Mutating a nanobody against an ArsR/SmtB family transcription factor

The starting design was a 114-residue nanobody, modelled with all three CDR loops against a mostly helical surface of an ArsR/SmtB family transcription factor from Brucella pituitosa. All structures and binding changes here came from computational predictions of each variant's interface, and none was measured.

Target sequence: MGPFKRFSKPASPVDHHACTAAELLHVMANDKRIQMLTHLLNKEMTVGALAQAVDLCQSATSQHLAKLNALNLTERRREAQTIYYRVTSKQVRQIIEICSAGALTEPSAH

Starting nanobody: QVQLVESGGGLVQVGGSLRLSCVVSGSMFRYGPIGWYRQAPGKRREMVADIYNPRSAEYAGSVKGRFTISRDNAKKTSYLQMNNVKPEDTGVYYCRLTIAYDYWGQGTQVTVSS

Modelled complex:
Amino acid sequence: MGPFKRFSKPASPVDHHACTAAELLHVMANDKRIQMLTHLLNKEMTVGALAQAVDLCQSATSQHLAKLNALNLTERRREAQTIYYRVTSKQVRQIIEICSAGALTEPSAH
Amino acid sequence: QVQLVESGGGLVQVGGSLRLSCVVSGSMFRYGPIGWYRQAPGKRREMVADIYNPRSAEYAGSVKGRFTISRDNAKKTSYLQMNNVKPEDTGVYYCRLTIAYDYWGQGTQVTVSS
């Protein structure tokens, strides 16, 4: 690994949402994560509230949320001892919108 | 195209019952909460009930204990069972599905008469 100048886009305060297209699509390829993203695009939620909304136990919800957090798709706000999550990604919203418009089928029982 | 169509509105006597239905087109019904809102003349639209899954429903305080919201993902339908209706329940009832946007139906009129 020799010394080299980075030719990628410069870091900025608004680039904290950057991930590759493949990473974004891969993390979204899960029914429960789509459900979680839909909720978090529309309101702030705690892990407990999100678990209840998507009908998972809290540990499973935290594992899914960790996958989203790893790609910087979630934003966190701390209030006392409580953490609230939300999603503001325009790309996530647009992908869900495209799925809403299409002739896609609902997942089967497989 | 997500489209929502409400039905079941009409005239109901005070203390009576009425069941509203909201049928939703498209493949994304199960991914978002569905809710019922109402608007009386001269007032802003207010939340009545909201549901994501069968075991978690939320209600406005004014309808708790009298109204029941449910959803059937296989039929892409939400129901609002209105029992023991009061004159203040009069208004246009709208269903709302929230996914990428809020999607609204055109509404169904409910009129409570004495």

Numbering is sequential along each chain and follows no antibody scheme. In CDR1, Met28 lay against target Cys99 and Ser100, while Arg30 and Tyr31 both engaged target Asp31. In CDR2, Tyr52 rested on target Gln35, His39 and Ala53, and Asn53 hydrogen bonded to the target backbone. CDR3 reached target Thr38, Asn42, Arg93, Ile96 and Glu97. Each step was made on the best design so far, called the template.

The first step changed aspartate 102 to serine in CDR3, and in its presence predicted binding appeared enhanced. Neither residue held a steady contact with the target, and the neighbouring binder Tyr101 lost its hydrogen bond to target Glu97, so the contacts did not explain the gain. Ser102 entered the template.

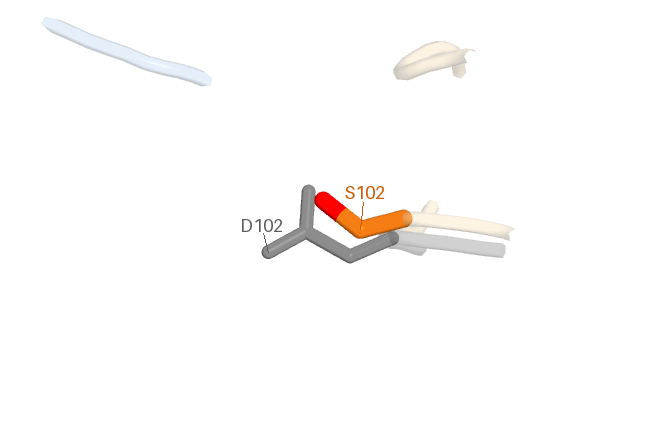
Aspartate 102 to serine, with the old side chain in gray and the new in orange; target residues, blue in the close-ups, are too distant to be drawn here. Each close-up shows one of several predicted models, with close polar atoms joined by dashes; the description keeps to bonds found in a majority of the models.

Swapped into the template, tyrosine 101 to alanine impaired modelled binding and was dropped. This CDR3 ring had lain against target Arg93 and Glu97, whereas alanine only grazed Glu97. A salt bridge appeared between framework Lys76 and target Glu106, but apparently could not make up for the lost packing.

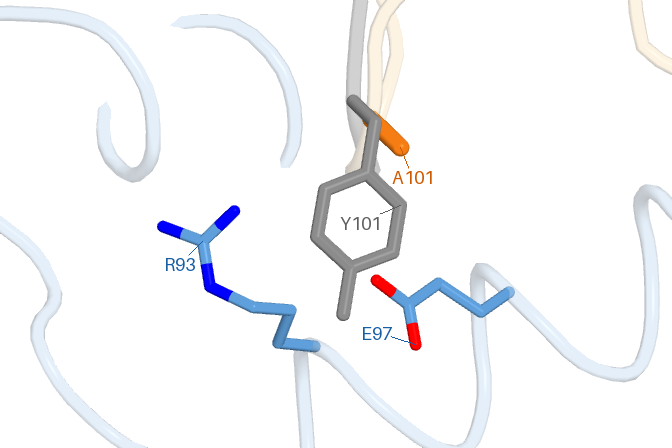
Tyrosine 101 to alanine, with target Arg93 and Glu97.

Applied to the same template, tyrosine 101 to leucine strongly disfavored predicted binding. The nanobody could no longer be placed reliably, leaving no new contacts to inspect. Since leucine fared worse than the smaller alanine, hydrophobic bulk alone seemed insufficient, and a flat ring may have better suited the long side chains of target Arg93 and Glu97. Tyr101 stayed.

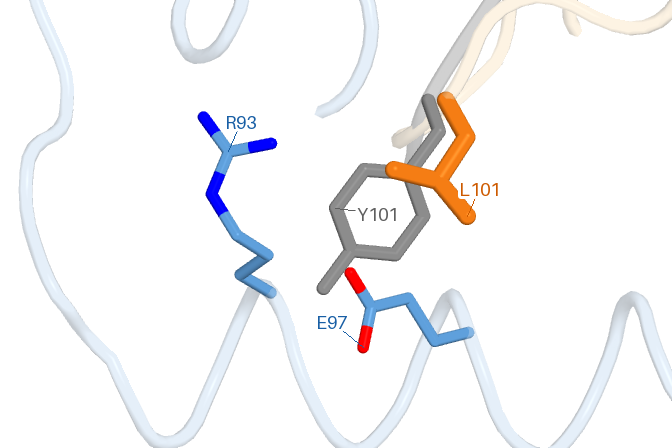
Tyrosine 101 to leucine, with target Arg93 and Glu97.

For arginine 30 to phenylalanine in CDR1, together with tyrosine 103 to glutamine in CDR3, computed binding was much lower. Arg30 had formed a salt bridge with target Asp31, while Tyr103 had only brushed target Ser100. The variant had no dependable pose. Losing the charge pair was a plausible cause, but neither mutation was tested alone, and both were discarded.

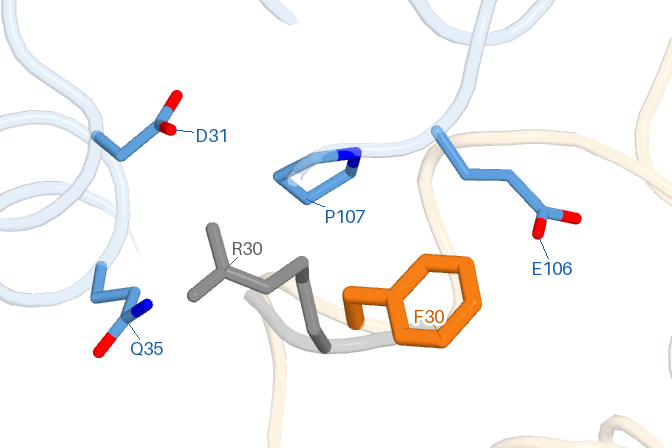
Arginine 30 to phenylalanine, with target Asp31, Gln35, Glu106 and Pro107.

With tyrosine 52 changed to lysine in CDR2, predicted binding appeared essentially unaffected. In the template, the tyrosine packed against target His39 and Ala53 and hydrogen bonded to target Lys43. Lysine kept the packing, presumably through its hydrocarbon stem, but replaced the hydrogen bond with a close approach of like charges. This suggested that the packing mattered more than the polar contact. The template kept Tyr52.

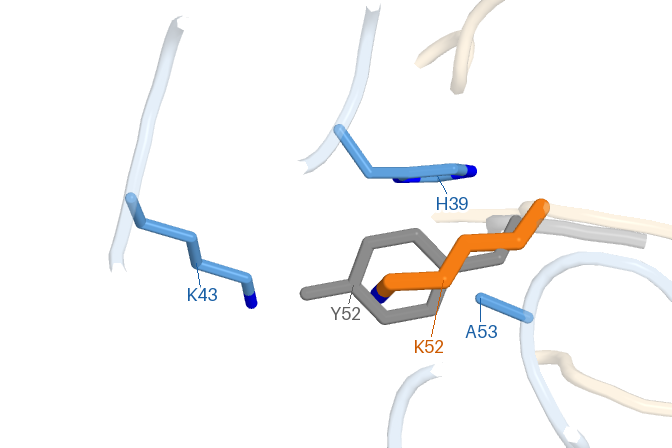
Tyrosine 52 to lysine, with target His39, Lys43 and Ala53.

Introduced into CDR1, methionine 28 to tyrosine severely impaired modelled binding and was rejected. Methionine had nestled against target Cys99 and Ser100, and with tyrosine no convincing complex emerged. A flexible side chain can mould itself to a helix surface, which a broad, rigid ring may have been unable to do here.

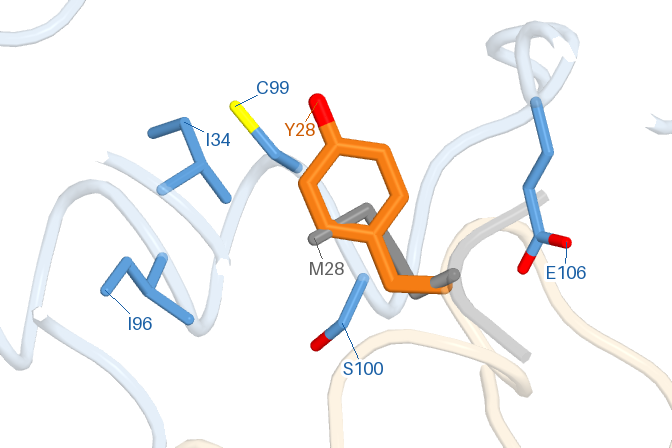
Methionine 28 to tyrosine, with target Ile34, Ile96, Cys99, Ser100 and Glu106.

Applied together, glycine 32 to alanine in CDR1 and alanine 100 to arginine in CDR3 heavily disfavored predicted binding. Gly32 had just reached target Thr38. Ala100 had made a backbone hydrogen bond to target Arg93 and sat against target Ile96 and Glu97. The variant's placement was uncertain. Either larger side chain could have crowded the interface, and the arginine might also have been repelled by target Arg93. Neither was kept.

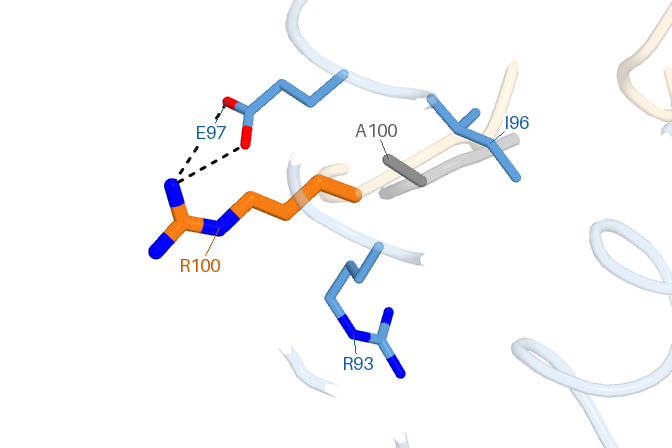
Alanine 100 to arginine, with target Arg93, Ile96 and Glu97.

For proline 33 to threonine in CDR1, computed binding was about steady. Proline's packing against target His39 dwindled to a light touch, and binder Thr98 and Ile99 lost their packing on target Asn42 and Thr38, respectively. Meanwhile binder Tyr103 gained a hydrogen bond to target Glu97, perhaps offsetting those losses. Pro33 remained in the template.

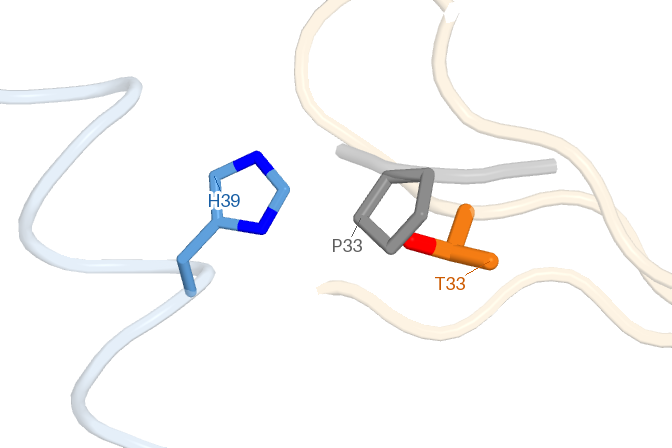
Proline 33 to threonine, with target His39.

After arginine 55 was changed to glutamate in CDR2, predicted binding appeared diminished. The arginine had formed a salt bridge with target Asp55, and the variant gave no trustworthy pose. Reversing the charge probably turned an attraction into a repulsion, and Arg55 was retained.

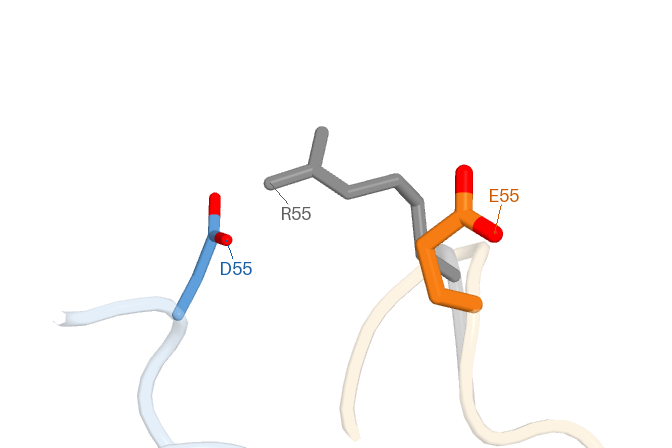
Arginine 55 to glutamate, with target Asp55.

Swapped into CDR3, isoleucine 99 to leucine boosted modelled binding. Isoleucine had leaned on target Thr38, whereas leucine made a backbone hydrogen bond to target Asn42, a bond also seen in the starting design. Elsewhere, binder Val2 gained a backbone hydrogen bond with target Ser100, binder Lys76 paired with target Glu106, and binder Ala100 packed against target Arg93. Moving the side chain's branch away from the backbone may have let the loop settle more comfortably. Leu99 joined Ser102 in the template.

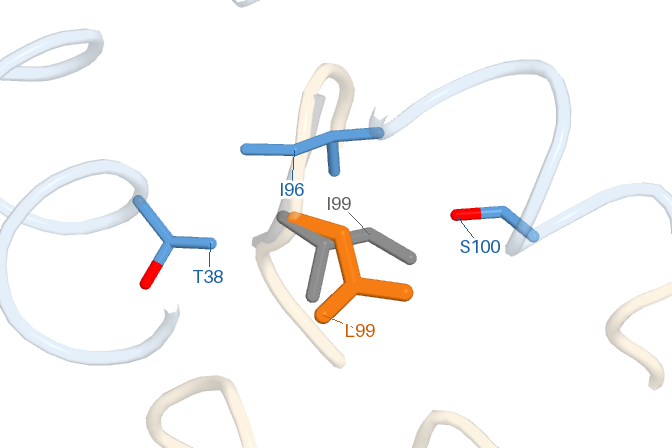
Isoleucine 99 to leucine, with target Thr38, Ile96 and Ser100.

Applied to this template, tyrosine 31 to proline sharply disfavored predicted binding and was set aside. The CDR1 tyrosine had hydrogen bonded to target Asp31 and packed against both it and target Ile34. No reliable pose was found with proline, which removes the aromatic ring and hydroxyl and also constrains the backbone. This step could not separate those effects.

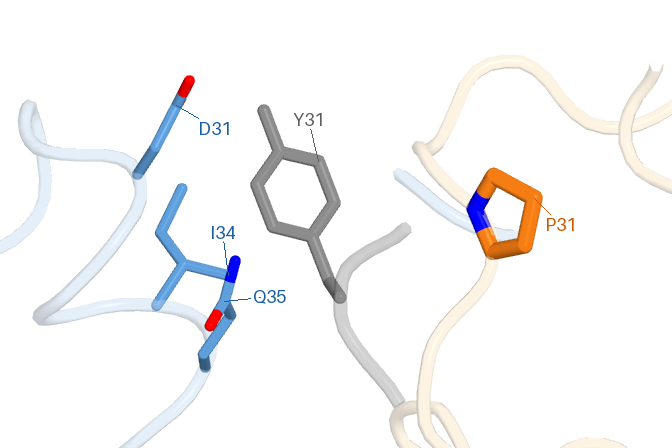
Tyrosine 31 to proline, laid onto the earlier design's pose, with target Asp31, Ile34 and Gln35.

For serine 56 to alanine with alanine 57 to isoleucine, both in CDR2, computed binding was higher. Ser56 had only skimmed target Gln52 and Ala53, while Ala56 packed against that glutamine. Binder position 57 had no steady target contact before or after. Binder Arg55 gained a backbone hydrogen bond to target Gln52, and binder Tyr31 regained packing on target Gln35, although the recently acquired bonds from binder Val2 and Lys76 disappeared. CDR2 may have seated more closely, but neither mutation could be credited alone. Both were carried forward.

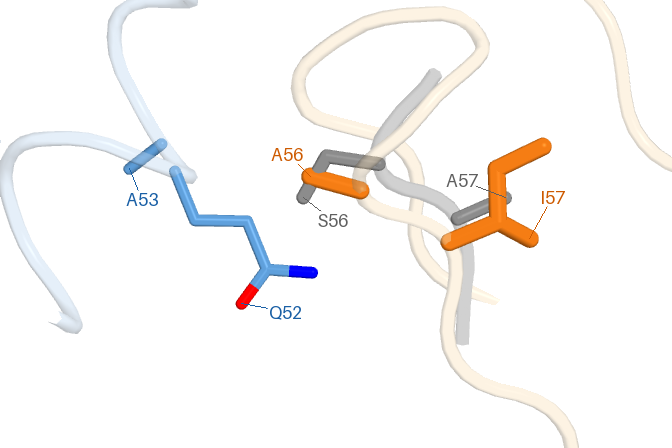
Serine 56 to alanine and alanine 57 to isoleucine, with target Gln52 and Ala53.

In the presence of methionine 28 to histidine, predicted binding appeared greatly diminished. Where methionine had simply packed against target Cys99 and Ser100, histidine hydrogen bonded to their backbones and touched target Ser100, Leu104 and Thr105. Binder Leu99 and Tyr103 also gained contacts, but in CDR2, Asn53 and Ala56 lost their packing on target Asp55 and Gln52. As with tyrosine, a ring at this position seemed to disturb the overall fit, despite the added local contacts. Met28 stayed.

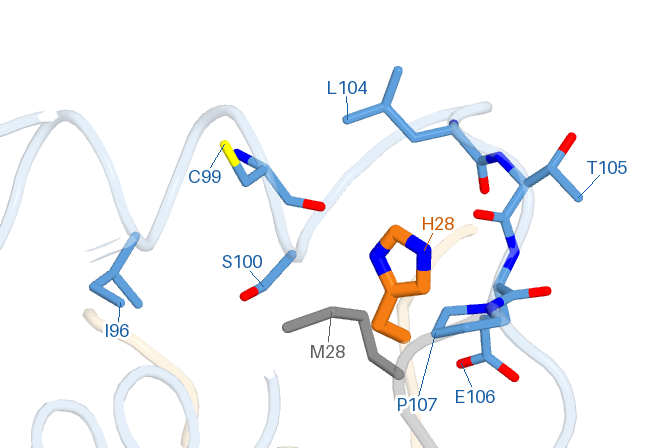
Methionine 28 to histidine, with target residues including Cys99, Ser100, Leu104 and Thr105.

Placed in CDR3, threonine 98 to histidine impaired modelled binding and was not kept. Histidine preserved threonine's packing against target Asn42 and added a hydrogen bond to it. However, binder Asn53 lost its packing on target Asp55, and binder Arg55 lost its backbone hydrogen bond to target Gln52. Accommodating the larger residue may have come at the expense of CDR2.

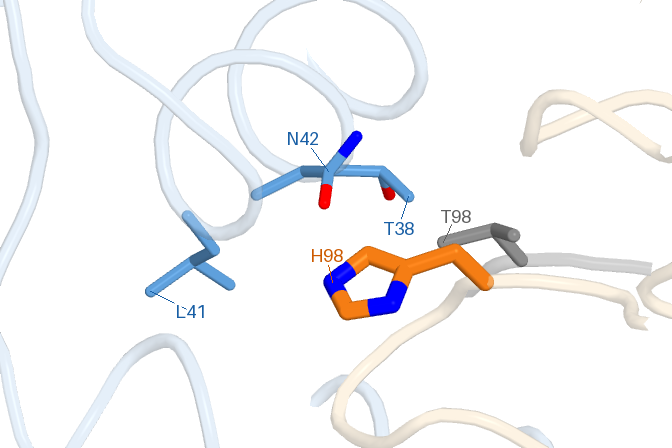
Threonine 98 to histidine, with target Thr38, Leu41 and Asn42.

Applied jointly in CDR2, tyrosine 52 to phenylalanine and arginine 55 to methionine strongly disfavored predicted binding. Phenylalanine extended the ring's packing to target Gln35 and Val54 but lost the hydrogen bond to target Lys43. Methionine kept the backbone bond to target Gln52 but lost the salt bridge with target Asp55. The earlier single mutations at these positions made the salt bridge the likelier cause, though this pair could not establish it. The template was unchanged.

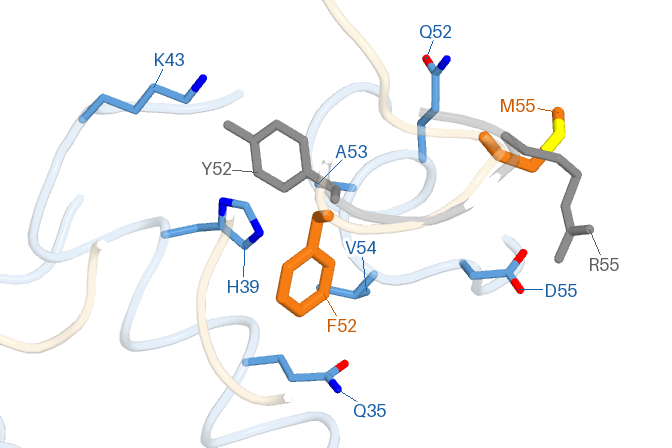
Tyrosine 52 to phenylalanine and arginine 55 to methionine, with target Gln35, His39, Lys43 and Gln52 through Asp55.

For tyrosine 31 to alanine, computed binding was far lower. Alanine could not reproduce the hydrogen bond to target Asp31 or the ring's packing across target Asp31, Ile34 and Gln35, and no credible pose emerged. Because alanine lacks proline's backbone restrictions, the missing tyrosine side chain was the simplest explanation for both results. Tyr31 was retained.

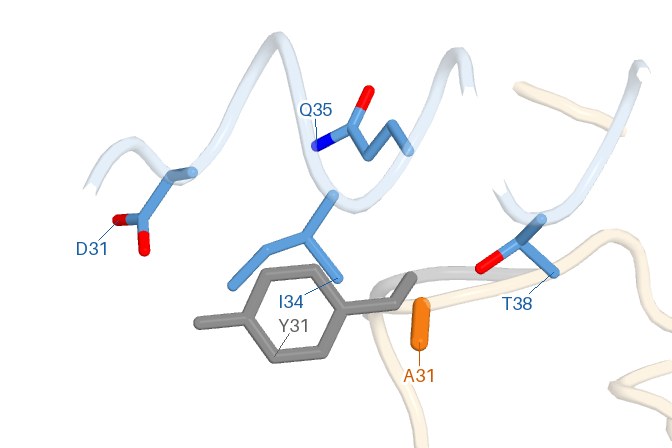
Tyrosine 31 to alanine, laid onto the earlier design's pose, with target Asp31, Ile34, Gln35 and Thr38.

With glycine 32 changed to valine, predicted binding appeared severely diminished, and the mutation was dropped. Glycine had lightly touched target Thr38 and His39, and the variant could not be positioned with confidence. There may have been no room for a side chain, or CDR1 may have needed glycine's backbone freedom. Either reading also fitted the earlier pair containing alanine here.

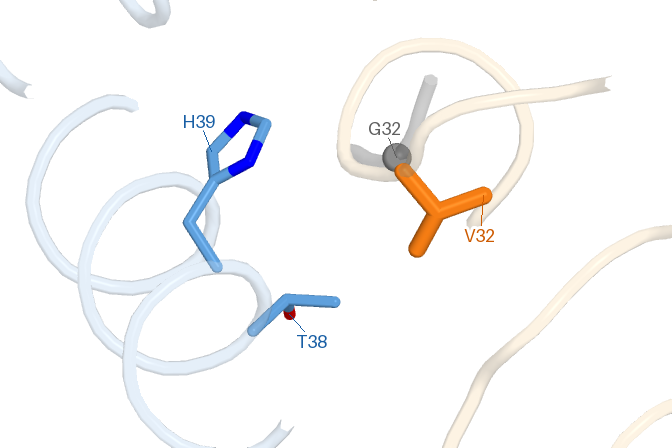
Glycine 32 to valine, with target Thr38 and His39.

The best design overall combined serine 56 to alanine, alanine 57 to isoleucine, isoleucine 99 to leucine and aspartate 102 to serine. Its interface was confidently modelled, and its predicted binding was far better than at the start.

Final nanobody: QVQLVESGGGLVQVGGSLRLSCVVSGSMFRYGPIGWYRQAPGKRREMVADIYNPRAIEYAGSVKGRFTISRDNAKKTSYLQMNNVKPEDTGVYYCRLTLAYSYWGQGTQVTVSS

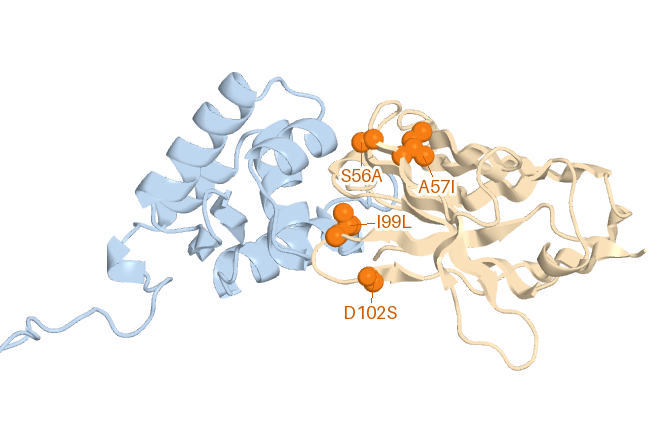
The whole final complex, with the target in pale blue, the binder in pale orange and the side chains that differ from the start as orange spheres.

Against this target, the predictions favored a CDR1 with flexible Met28 on target Cys99 and Ser100, aromatic Tyr31 across target Asp31, Ile34 and Gln35, and glycine at 32. They favored positive charge facing the target's aspartates, with binder Arg55 at Asp55 and, less certainly, binder Arg30 at Asp31. In CDR2, position 52 accepted tyrosine or lysine against target His39 and Ala53, and Ala56 with Ile57 was preferred as a pair. In CDR3, they favored compact Thr98 and Leu99 beside target Asn42, Tyr101 over target Arg93 and Glu97, serine over aspartate at 102, and possibly a small residue at 100. They argued against rings at binder positions 28 and 98, bulk at 32, negative charge at 55, and removing the tyrosine at 31 or 101.